Q: The target is VP5 from Microviridae.

Target sequence: MILNIYAIRDTKSGYMNPTFELNDAVAMRNFQYACQQTDSMLFACASDFELYQIGWYNTETGSIEDGIPHRFLCSGTDAVMAELNKKE

Starting nanobody, numbered sequentially along the chain: QVQLVESGGGLVQAGGSLRLSCAASGLTLSSRLSGWFRQAPGKEREFVAAILADGEPLYADSVKGRFTISRDNSKNTQYLQMNSLKPEDTAVYYCAAPATSGPGGGRLFSYWGQGTQVTVSS

The two are predicted to dock like this:
Amino acid sequence: MILNIYAIRDTKSGYMNPTFELNDAVAMRNFQYACQQTDSMLFACASDFELYQIGWYNTETGSIEDGIPHRFLCSGTDAVMAELNKKE
Amino acid sequence: QVQLVESGGGLVQAGGSLRLSCAASGLTLSSRLSGWFRQAPGKEREFVAAILADGEPLYADSVKGRFTISRDNSKNTQYLQMNSLKPEDTAVYYCAAPATSGPGGGRLFSYWGQGTQVTVSS
């Protein structure tokens, strides 16, 4: 199967360690969760962080395909706004 | 321990302005996201504005261009300047802040003020 490779970009220091996820929805949910951790840099400086897809991984062959140019998914501020707009 | 105290609400005519204040004690506003929510009678509480720890403001679409959130770190107080008020802005306005870190999985905001009434008459 093909997994998507995602990474959070810190606009001030570069890309963080990548993750392998089934689809954009899972990657965005995990990013939104990370942006809610109140002791994290993603929470404190959400505007500095962006989520990208950077490639694909084939679990049958072990091959990695680089996705250049990287595909932007959302910013840290988008993730915080989505949480703020949830109805209570 | 932690207290958020709103002030500045009241009755104002449409097109008028109000400035809400939220003084915090027991936590430092500059170290975290904080903001304002509102609840009109018969409606769910909705997001109005927030300010990130680094000072970046966030607004609901319904208030962009009319409301301005700011923070005075020396007074540990955040403000909501509300201009061009409409009857639809009538609500109880709440100041809110998150608790210490924890897994996301429910509520981002743990501390709430008592609320201040804003009534906009036509």
């Amino acid at each position: 199967m093909i997994l998507n490779i995602y990474a959070i970009r810190d606009t001030k220091s570069g890309y963080m360690n990548p993750t392998f996820e089934l689809n954009d929805a899972v990657a965005m949910r995990n990013f939104q969760y990370a942006c809610q951790q109140t002791d994290s840099m993603l929470f404190a400086c959400a505007s500095d962080f962006e989520l990208y897809q950077i490639g694909w991984y084939n679990t049958e062959t072990g091959s990695i395909e680089d996705g250049i140019p990287h595909r932007f998914l959302c910013s840290g501020t988008d993730a915080v706004m989505a949480e703020l707009n949830k109805k209570e | 321990q932690v207290q958020l105290v709103e002030s500045g609400g009241g009755l104002v005519q449409a097109g008028g302005s109000l400035r809400l204040s939220c003084a915090a004690s027991g936590l430092t506003l500059s170290s975290r996201l904080s903001g304002w929510f509102r609840q009109a009678p018969g409606k769910e509480r909705e997001f109005v504005a927030a300010i990130l720890a680094d000072g970046e403001p966030l607004y609901a679409d319904s208030v962009k261009g009319r409301f301005t959130i700011s923070r005075d770190n020396s007074k540990n107080t955040q403000y909501l300047q509300m201009n061009s008020l409409k009857p639809e802005d009538t609500a109880v306005y709440y100041c809110a802040a998150p608790a210490t870190s924890g897994p996301g999985g429910g509520r981002l905001f743990s501390y709430w003020g008592q609320g201040t009434q804003v009534t906009v008459s036509s």

A: All structures and outcomes here are computed by a model, and none has been tested experimentally.

Q: With the starting nanobody as the template, what does P103->L in CDR3 do?

A: Predicted binding is about the same. Proline grazes target Q37, while leucine finds no lasting partner, so its hydrophobic side chain seems to go unused. Binder A53 comes to rest against target A44, but the template stays unchanged.

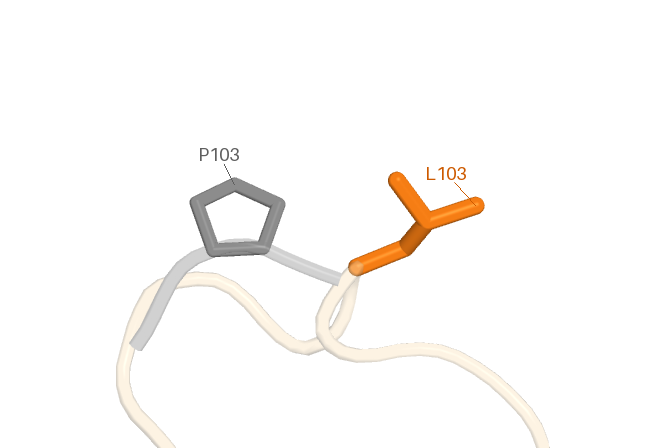
P103->L, with the old binder overlaid on the new pose and no target residue near enough to draw; close-ups show old side chains in gray, new ones in orange and target residues in blue. Dashes in these pictures mark polar contacts in a single prediction; the discussion ignores those that don't recur across predictions.

Q: What about S101->T, in the same loop?

A: Predicted affinity holds steady, and the mutation is not kept. Serine brushes target T38 and D39, threonine only D39. Binder A53 gains a backbone hydrogen bond with target A44 while binder E56 loses its bond to target S47, changes that may offset each other.

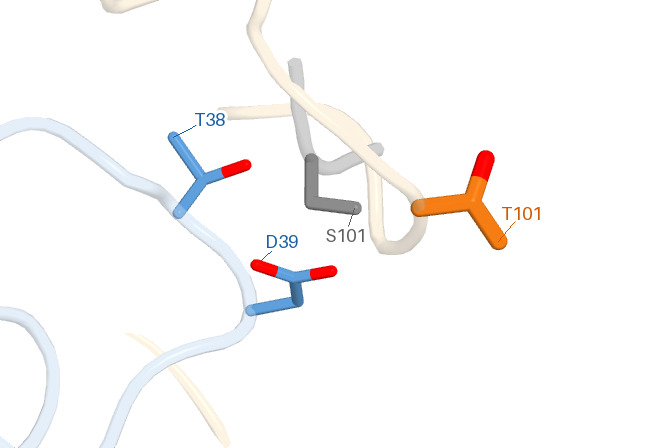
S101->T beside target T38 and D39.

Q: How does D54->N in CDR2 fare together with P103->R and F109->I in CDR3?

A: This variant is predicted to bind more tightly and becomes the template. N54 retains aspartate's hydrogen bond to target S47, adds a backbone-to-backbone bond with A44 and lies against C45. Binder A53 also settles onto target A44. R103 only skims target Q37 and T38, and I109 touches target L84 more lightly than phenylalanine does. A neutral amide may let CDR2 sit closer, but no single mutation can be credited.

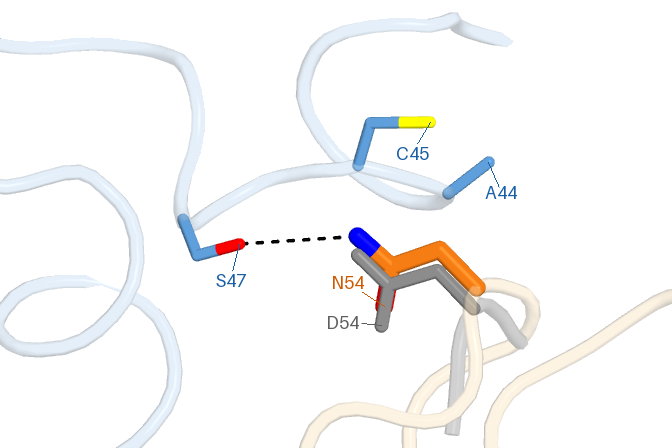
D54->N with target A44, C45 and S47.

Q: What happens with L33->E in CDR1?

A: Predicted binding is far weaker, and the model cannot place the nanobody reliably. The template's leucine sits against target F43 and L84. Burying a carboxylate between those hydrophobic side chains would probably be costly, so leucine stays.

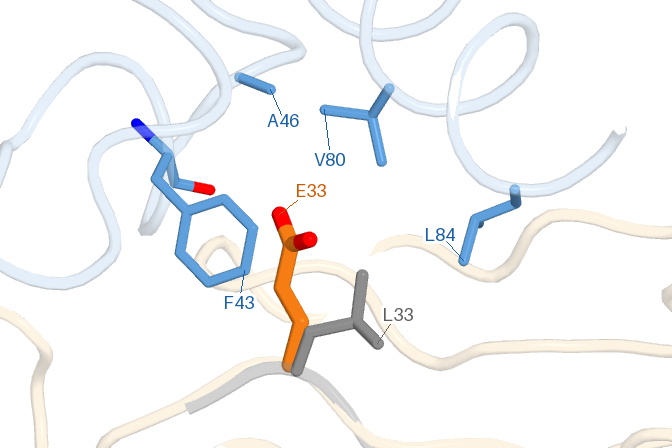
L33->E overlaid on the template's pose, with target F43, A46, V80 and L84.

Q: And S101->G in CDR3?

A: Predicted binding hardly moves. Glycine brushes target T38 and D39 just as serine does, suggesting that the hydroxyl contributes little. Binder N54 loses its backbone bond with target A44 at no evident cost. The template keeps serine.

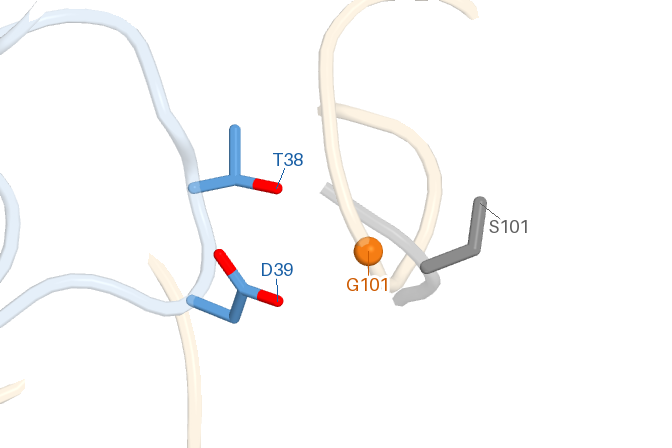
S101->G next to target T38 and D39.

Q: What does R107->Y do in that loop?

A: It is predicted to weaken binding greatly, leaving no dependable bound structure. Arginine lies along target E88 and forms a salt bridge with it. Tyrosine cannot supply that positive charge, and its stiff ring may also fit poorly. Arginine is retained.

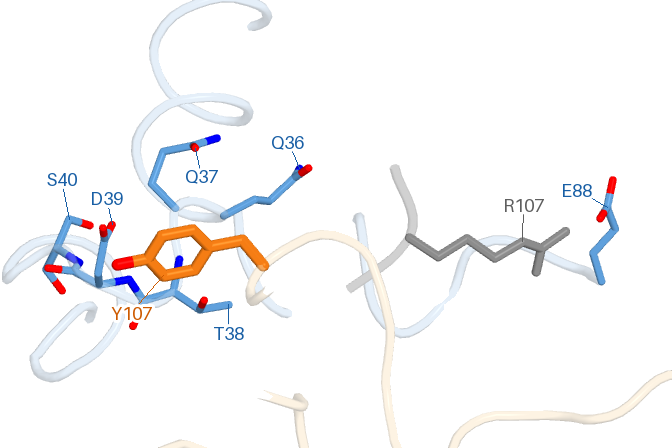
R107->Y overlaid on the template's pose, with target Q36, Q37, T38, D39, S40 and E88.

Q: How about its neighbor, L108->P?

A: Predicted affinity is much the same, so the template stands. Leucine contacts target F43, E83 and L84, and proline keeps F43 and E83. Binder N54 and G102 lose backbone bonds to target A44 and T38, respectively, while binder L52 presses closer to target A46 and S47. That extra packing may compensate.

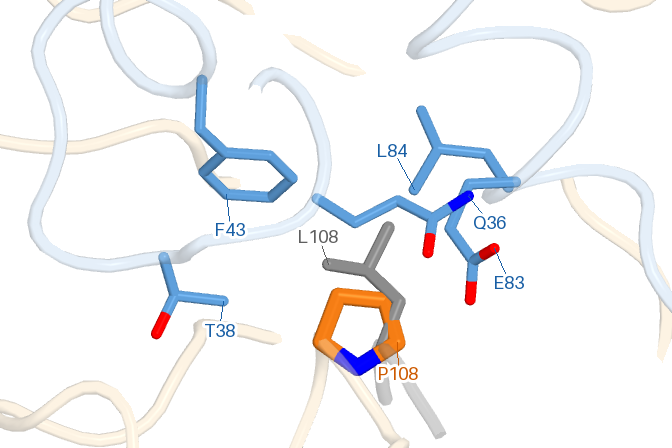
L108->P among target Q36, T38, F43, E83 and L84.

Q: What comes of A99->N, also in CDR3?

A: There is no clear change in predicted binding, and alanine stays. Either residue touches target T38 only lightly. Binder R103 gains a hydrogen bond to target Q36 and a salt bridge with E83, but it also approaches the positive K86, whose repulsion could cancel the benefit.

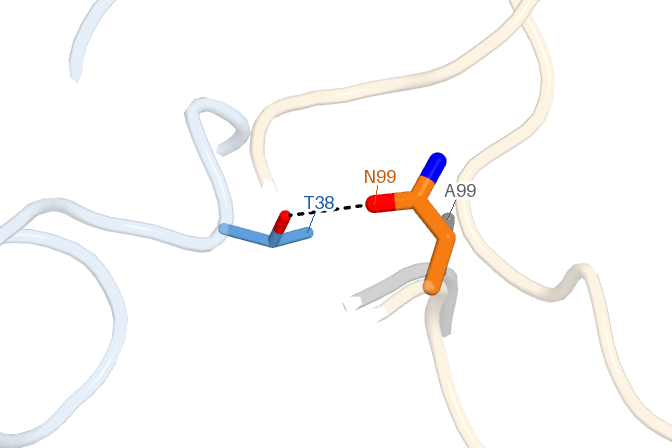
A99->N beside target T38.

Q: In CDR2, what does L52->Y do?

A: Predicted affinity falls sharply, with no trustworthy placement on the target. Leucine makes light contact with target F43, A44, A46, S47 and V80. With neighbors all around, there may be too little room for a long, polar-tipped ring. The template keeps leucine.

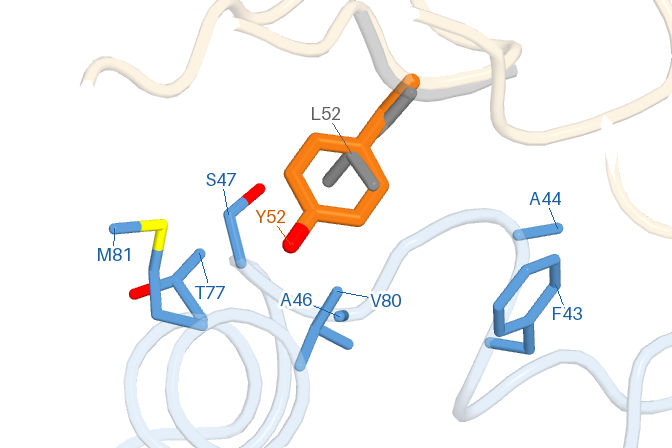
L52->Y overlaid on the template's pose, with target F43, A44, A46, S47, T77, V80 and M81.

Q: What about L52->A and A53->I in CDR2, with S110->D in CDR3?

A: The variant is predicted to bind far more weakly and is set aside. Its bound position is too uncertain to show new contacts. In the template, L52 occupies the space just described, A53 rests on target A44, and S110 has no regular partner. Shrinking one CDR2 side chain while enlarging the next could spoil the fit, though the added charge may matter too.

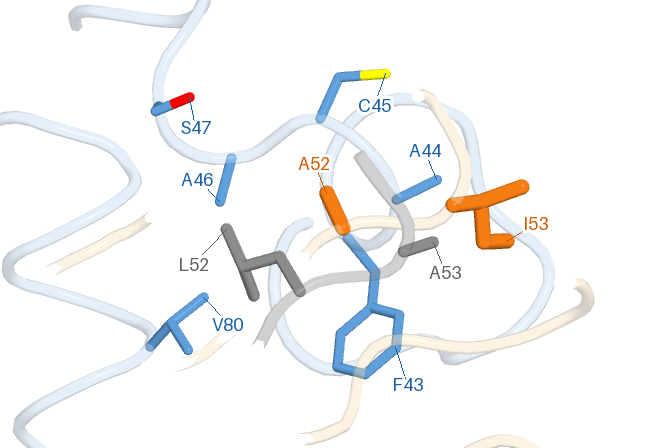
L52->A and A53->I with target F43, A44, C45, A46, S47 and V80.

Q: And A53->L in CDR2, combined with G102->E and L108->I in CDR3?

A: Predicted binding is weaker, so none is carried forward. L53 still meets target A44, E102 keeps glycine's backbone bond to T38, and I108 adds T38 to leucine's contacts with F43, E83 and L84. Binder R103 gains a salt bridge with target D39, and binder G104 a backbone bond to Q37. Binder N54 loses its backbone bond with target A44, but that is tolerated in other variants, so the contacts do not explain the drop.

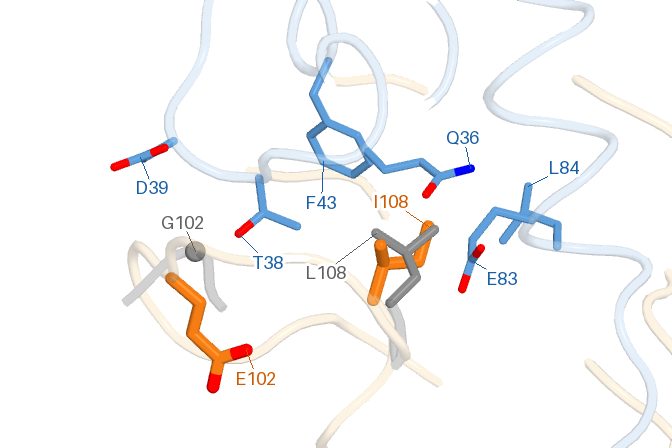
L108->I and G102->E with target Q36, T38, D39, F43, E83 and L84.

Q: What is the effect of E56->S in CDR2?

A: It is predicted to strengthen binding, and the variant becomes the template. Glutamate merely leans on target S47, whereas serine hydrogen-bonds to it. Binder L52 now sits against target A46, and binder L58 against V80. A short, neutral side chain probably allows a closer approach, and it also removes a negative charge near target D48.

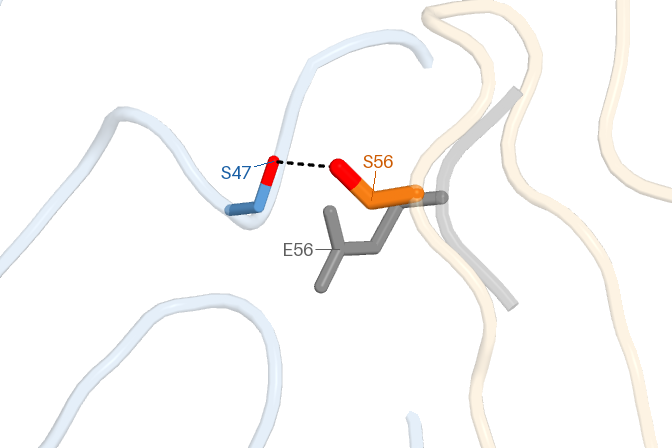
E56->S beside target S47.

Q: How does P98->T in CDR3 fare?

A: Predicted affinity rises, and threonine joins the template. Like proline, it lies against target T38 and F43. The additions are elsewhere: framework R45 of the binder forms a salt bridge with target E88, and binder R103 rests on T38. Removing proline's ring may free the loop to settle better while a compact side chain preserves the local fit.

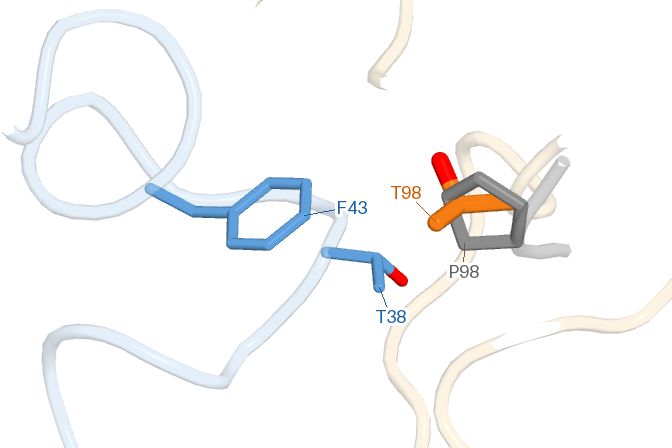
P98->T with target T38 and F43.

Q: What happens with A53->F in CDR2?

A: Predicted binding is much weaker, and alanine remains. Phenylalanine still contacts target A44, but CDR3 loosens: binder T98 leaves target F43, and binder A99 and R103 lose their backbone bond and packing, respectively, with target T38. The rigid ring may tilt the whole nanobody.

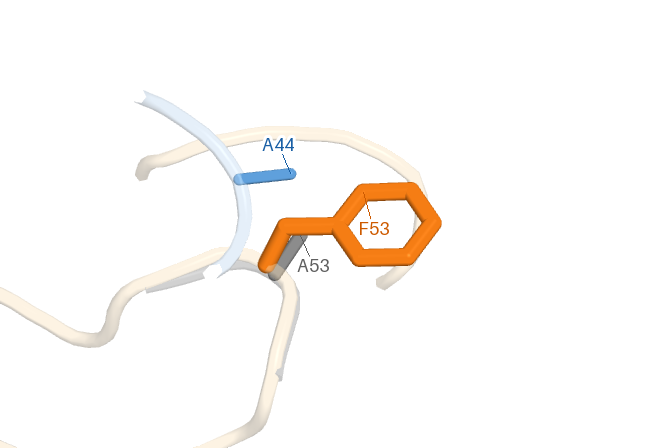
A53->F beside target A44.

Q: What about S56->R in CDR2, plus S101->F and G102->R in CDR3?

A: Together they are predicted to weaken binding and are not adopted. R56 trades serine's hydrogen bond to target S47 for simple contact and brings its charge near the positive target K12. F101 touches target D39 more firmly than serine does. R102 replaces glycine's faint contacts with hydrogen bonds to target Q36 and T38, but binder R103 loses its contact with T38 and its salt bridge with E83. The repulsion and losses may outweigh the gains, though the mutations' effects cannot be separated.

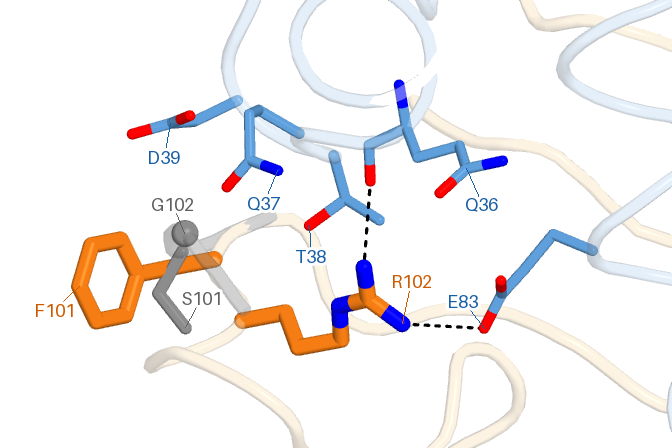
G102->R and S101->F with target Q36, Q37, T38, D39 and E83.

Q: And A53->Q in CDR2?

A: Predicted affinity is essentially unchanged, so the template is too. Glutamine meets target A44 as alanine does, although binder R45 loses its salt bridge with target E88 and binder R103 its contact with T38. A flexible polar chain can perhaps bend toward solvent where phenylalanine cannot.

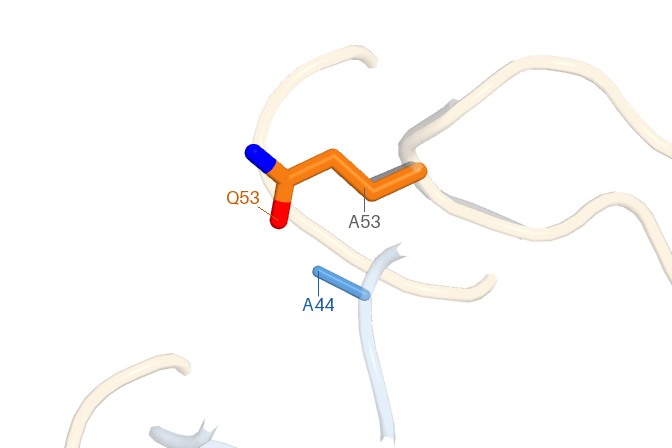
A53->Q beside target A44.

Q: What does S34->T in CDR1 do?

A: It leaves predicted binding about where it is. Neither residue makes consistent contact with the target, so the extra methyl group probably has little to act on. Serine stays.

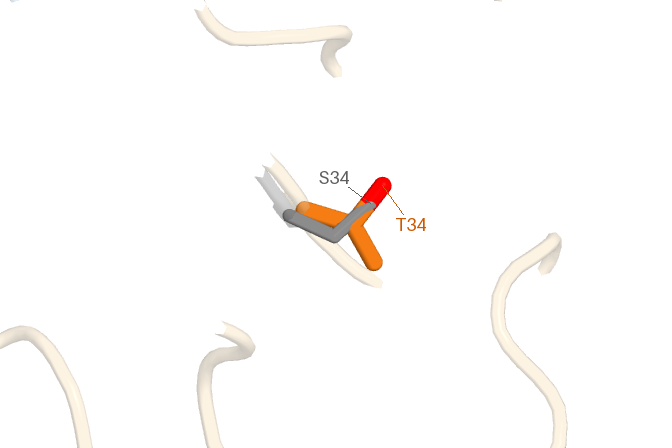
S34->T, with no target residue near enough to draw.

Q: How do L52->F and S56->R in CDR2 fare with R103->H in CDR3?

A: Predicted affinity falls steeply, no convincing complex emerges, and the template is retained. There, L52 rests on target A46, S56 hydrogen-bonds to S47, and R103 contacts T38 and pairs with the charge of E83. The ring could crowd position 52, arginine could repel target K12, and histidine is shorter than arginine and mostly neutral. Any of these might contribute.

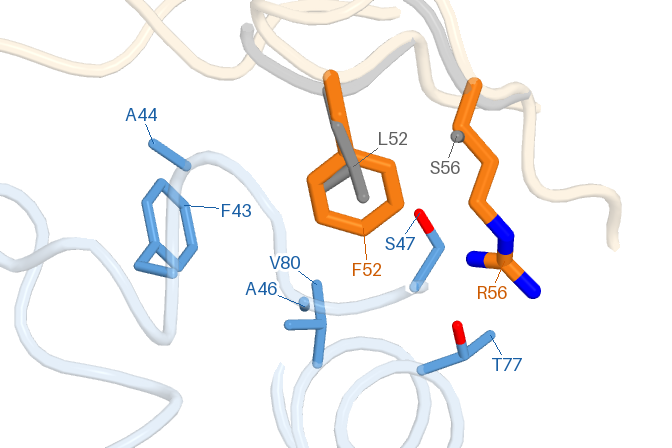
L52->F and S56->R overlaid on the template's pose, with target F43, A44, A46, S47, T77 and V80.

Q: What about L33->I in CDR1, with T98->Q and R103->T in CDR3?

A: This variant is predicted to bind much more weakly and is not kept. I33 holds target F43 but exchanges L84 for V80, and Q98 holds F43 but loses T38. T103 only grazes target Q36, Q37 and T38, without arginine's salt bridge to E83. Binder I109 gains contact with target L84, but binder F37 loses it, and binder A99 loses its backbone bond to target T38. CDR3 seems less well anchored, though no one mutation can be blamed.

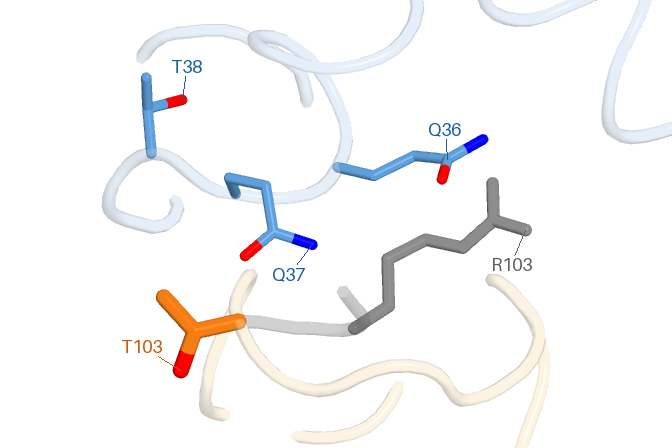
R103->T, with the old binder overlaid on the new pose, near target Q36, Q37 and T38.

Q: Which design comes out best overall?

A: The one carrying D54->N, E56->S, P98->T, P103->R and F109->I. Its predicted binding is far stronger than the starting nanobody's, and its interface is modelled with confidence.

Final sequence: QVQLVESGGGLVQAGGSLRLSCAASGLTLSSRLSGWFRQAPGKEREFVAAILANGSPLYADSVKGRFTISRDNSKNTQYLQMNSLKPEDTAVYYCAATATSGRGGGRLISYWGQGTQVTVSS

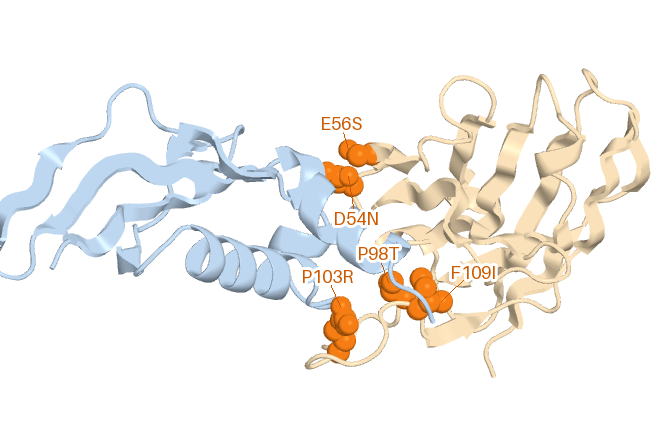
The final complex, with the target in pale blue, the binder in pale orange and side chains that differ from the start as orange spheres.

Q: What does this target want from a binder?

A: The predictions favor hydrophobic cover for target F43, V80, M81 and L84, supplied by binder L33, F37, F47, L58 and L108. Against target A44 to S47, they favor a close-fitting CDR2, with leucine at 52, alanine or a flexible glutamine at 53, and neutral hydrogen-bonding residues, N54 and S56.

In CDR3, they favor a compact T98 against target T38 and F43, with the backbone of A99 bonding to T38. Arginine suits the acidic residues nearby: binder R103 pairs with target E83, and R45 with E88. Binder R107, which pairs with E88 in an earlier template, is also worth keeping. Binder positions 34 and 101 tolerate the small substitutions tried.

The predictions disfavor glutamate at binder position 33, tyrosine at 52 or 107, and phenylalanine at 53. Arginine at 56, near target K12, also looks unfavorable, although it appears only alongside other mutations.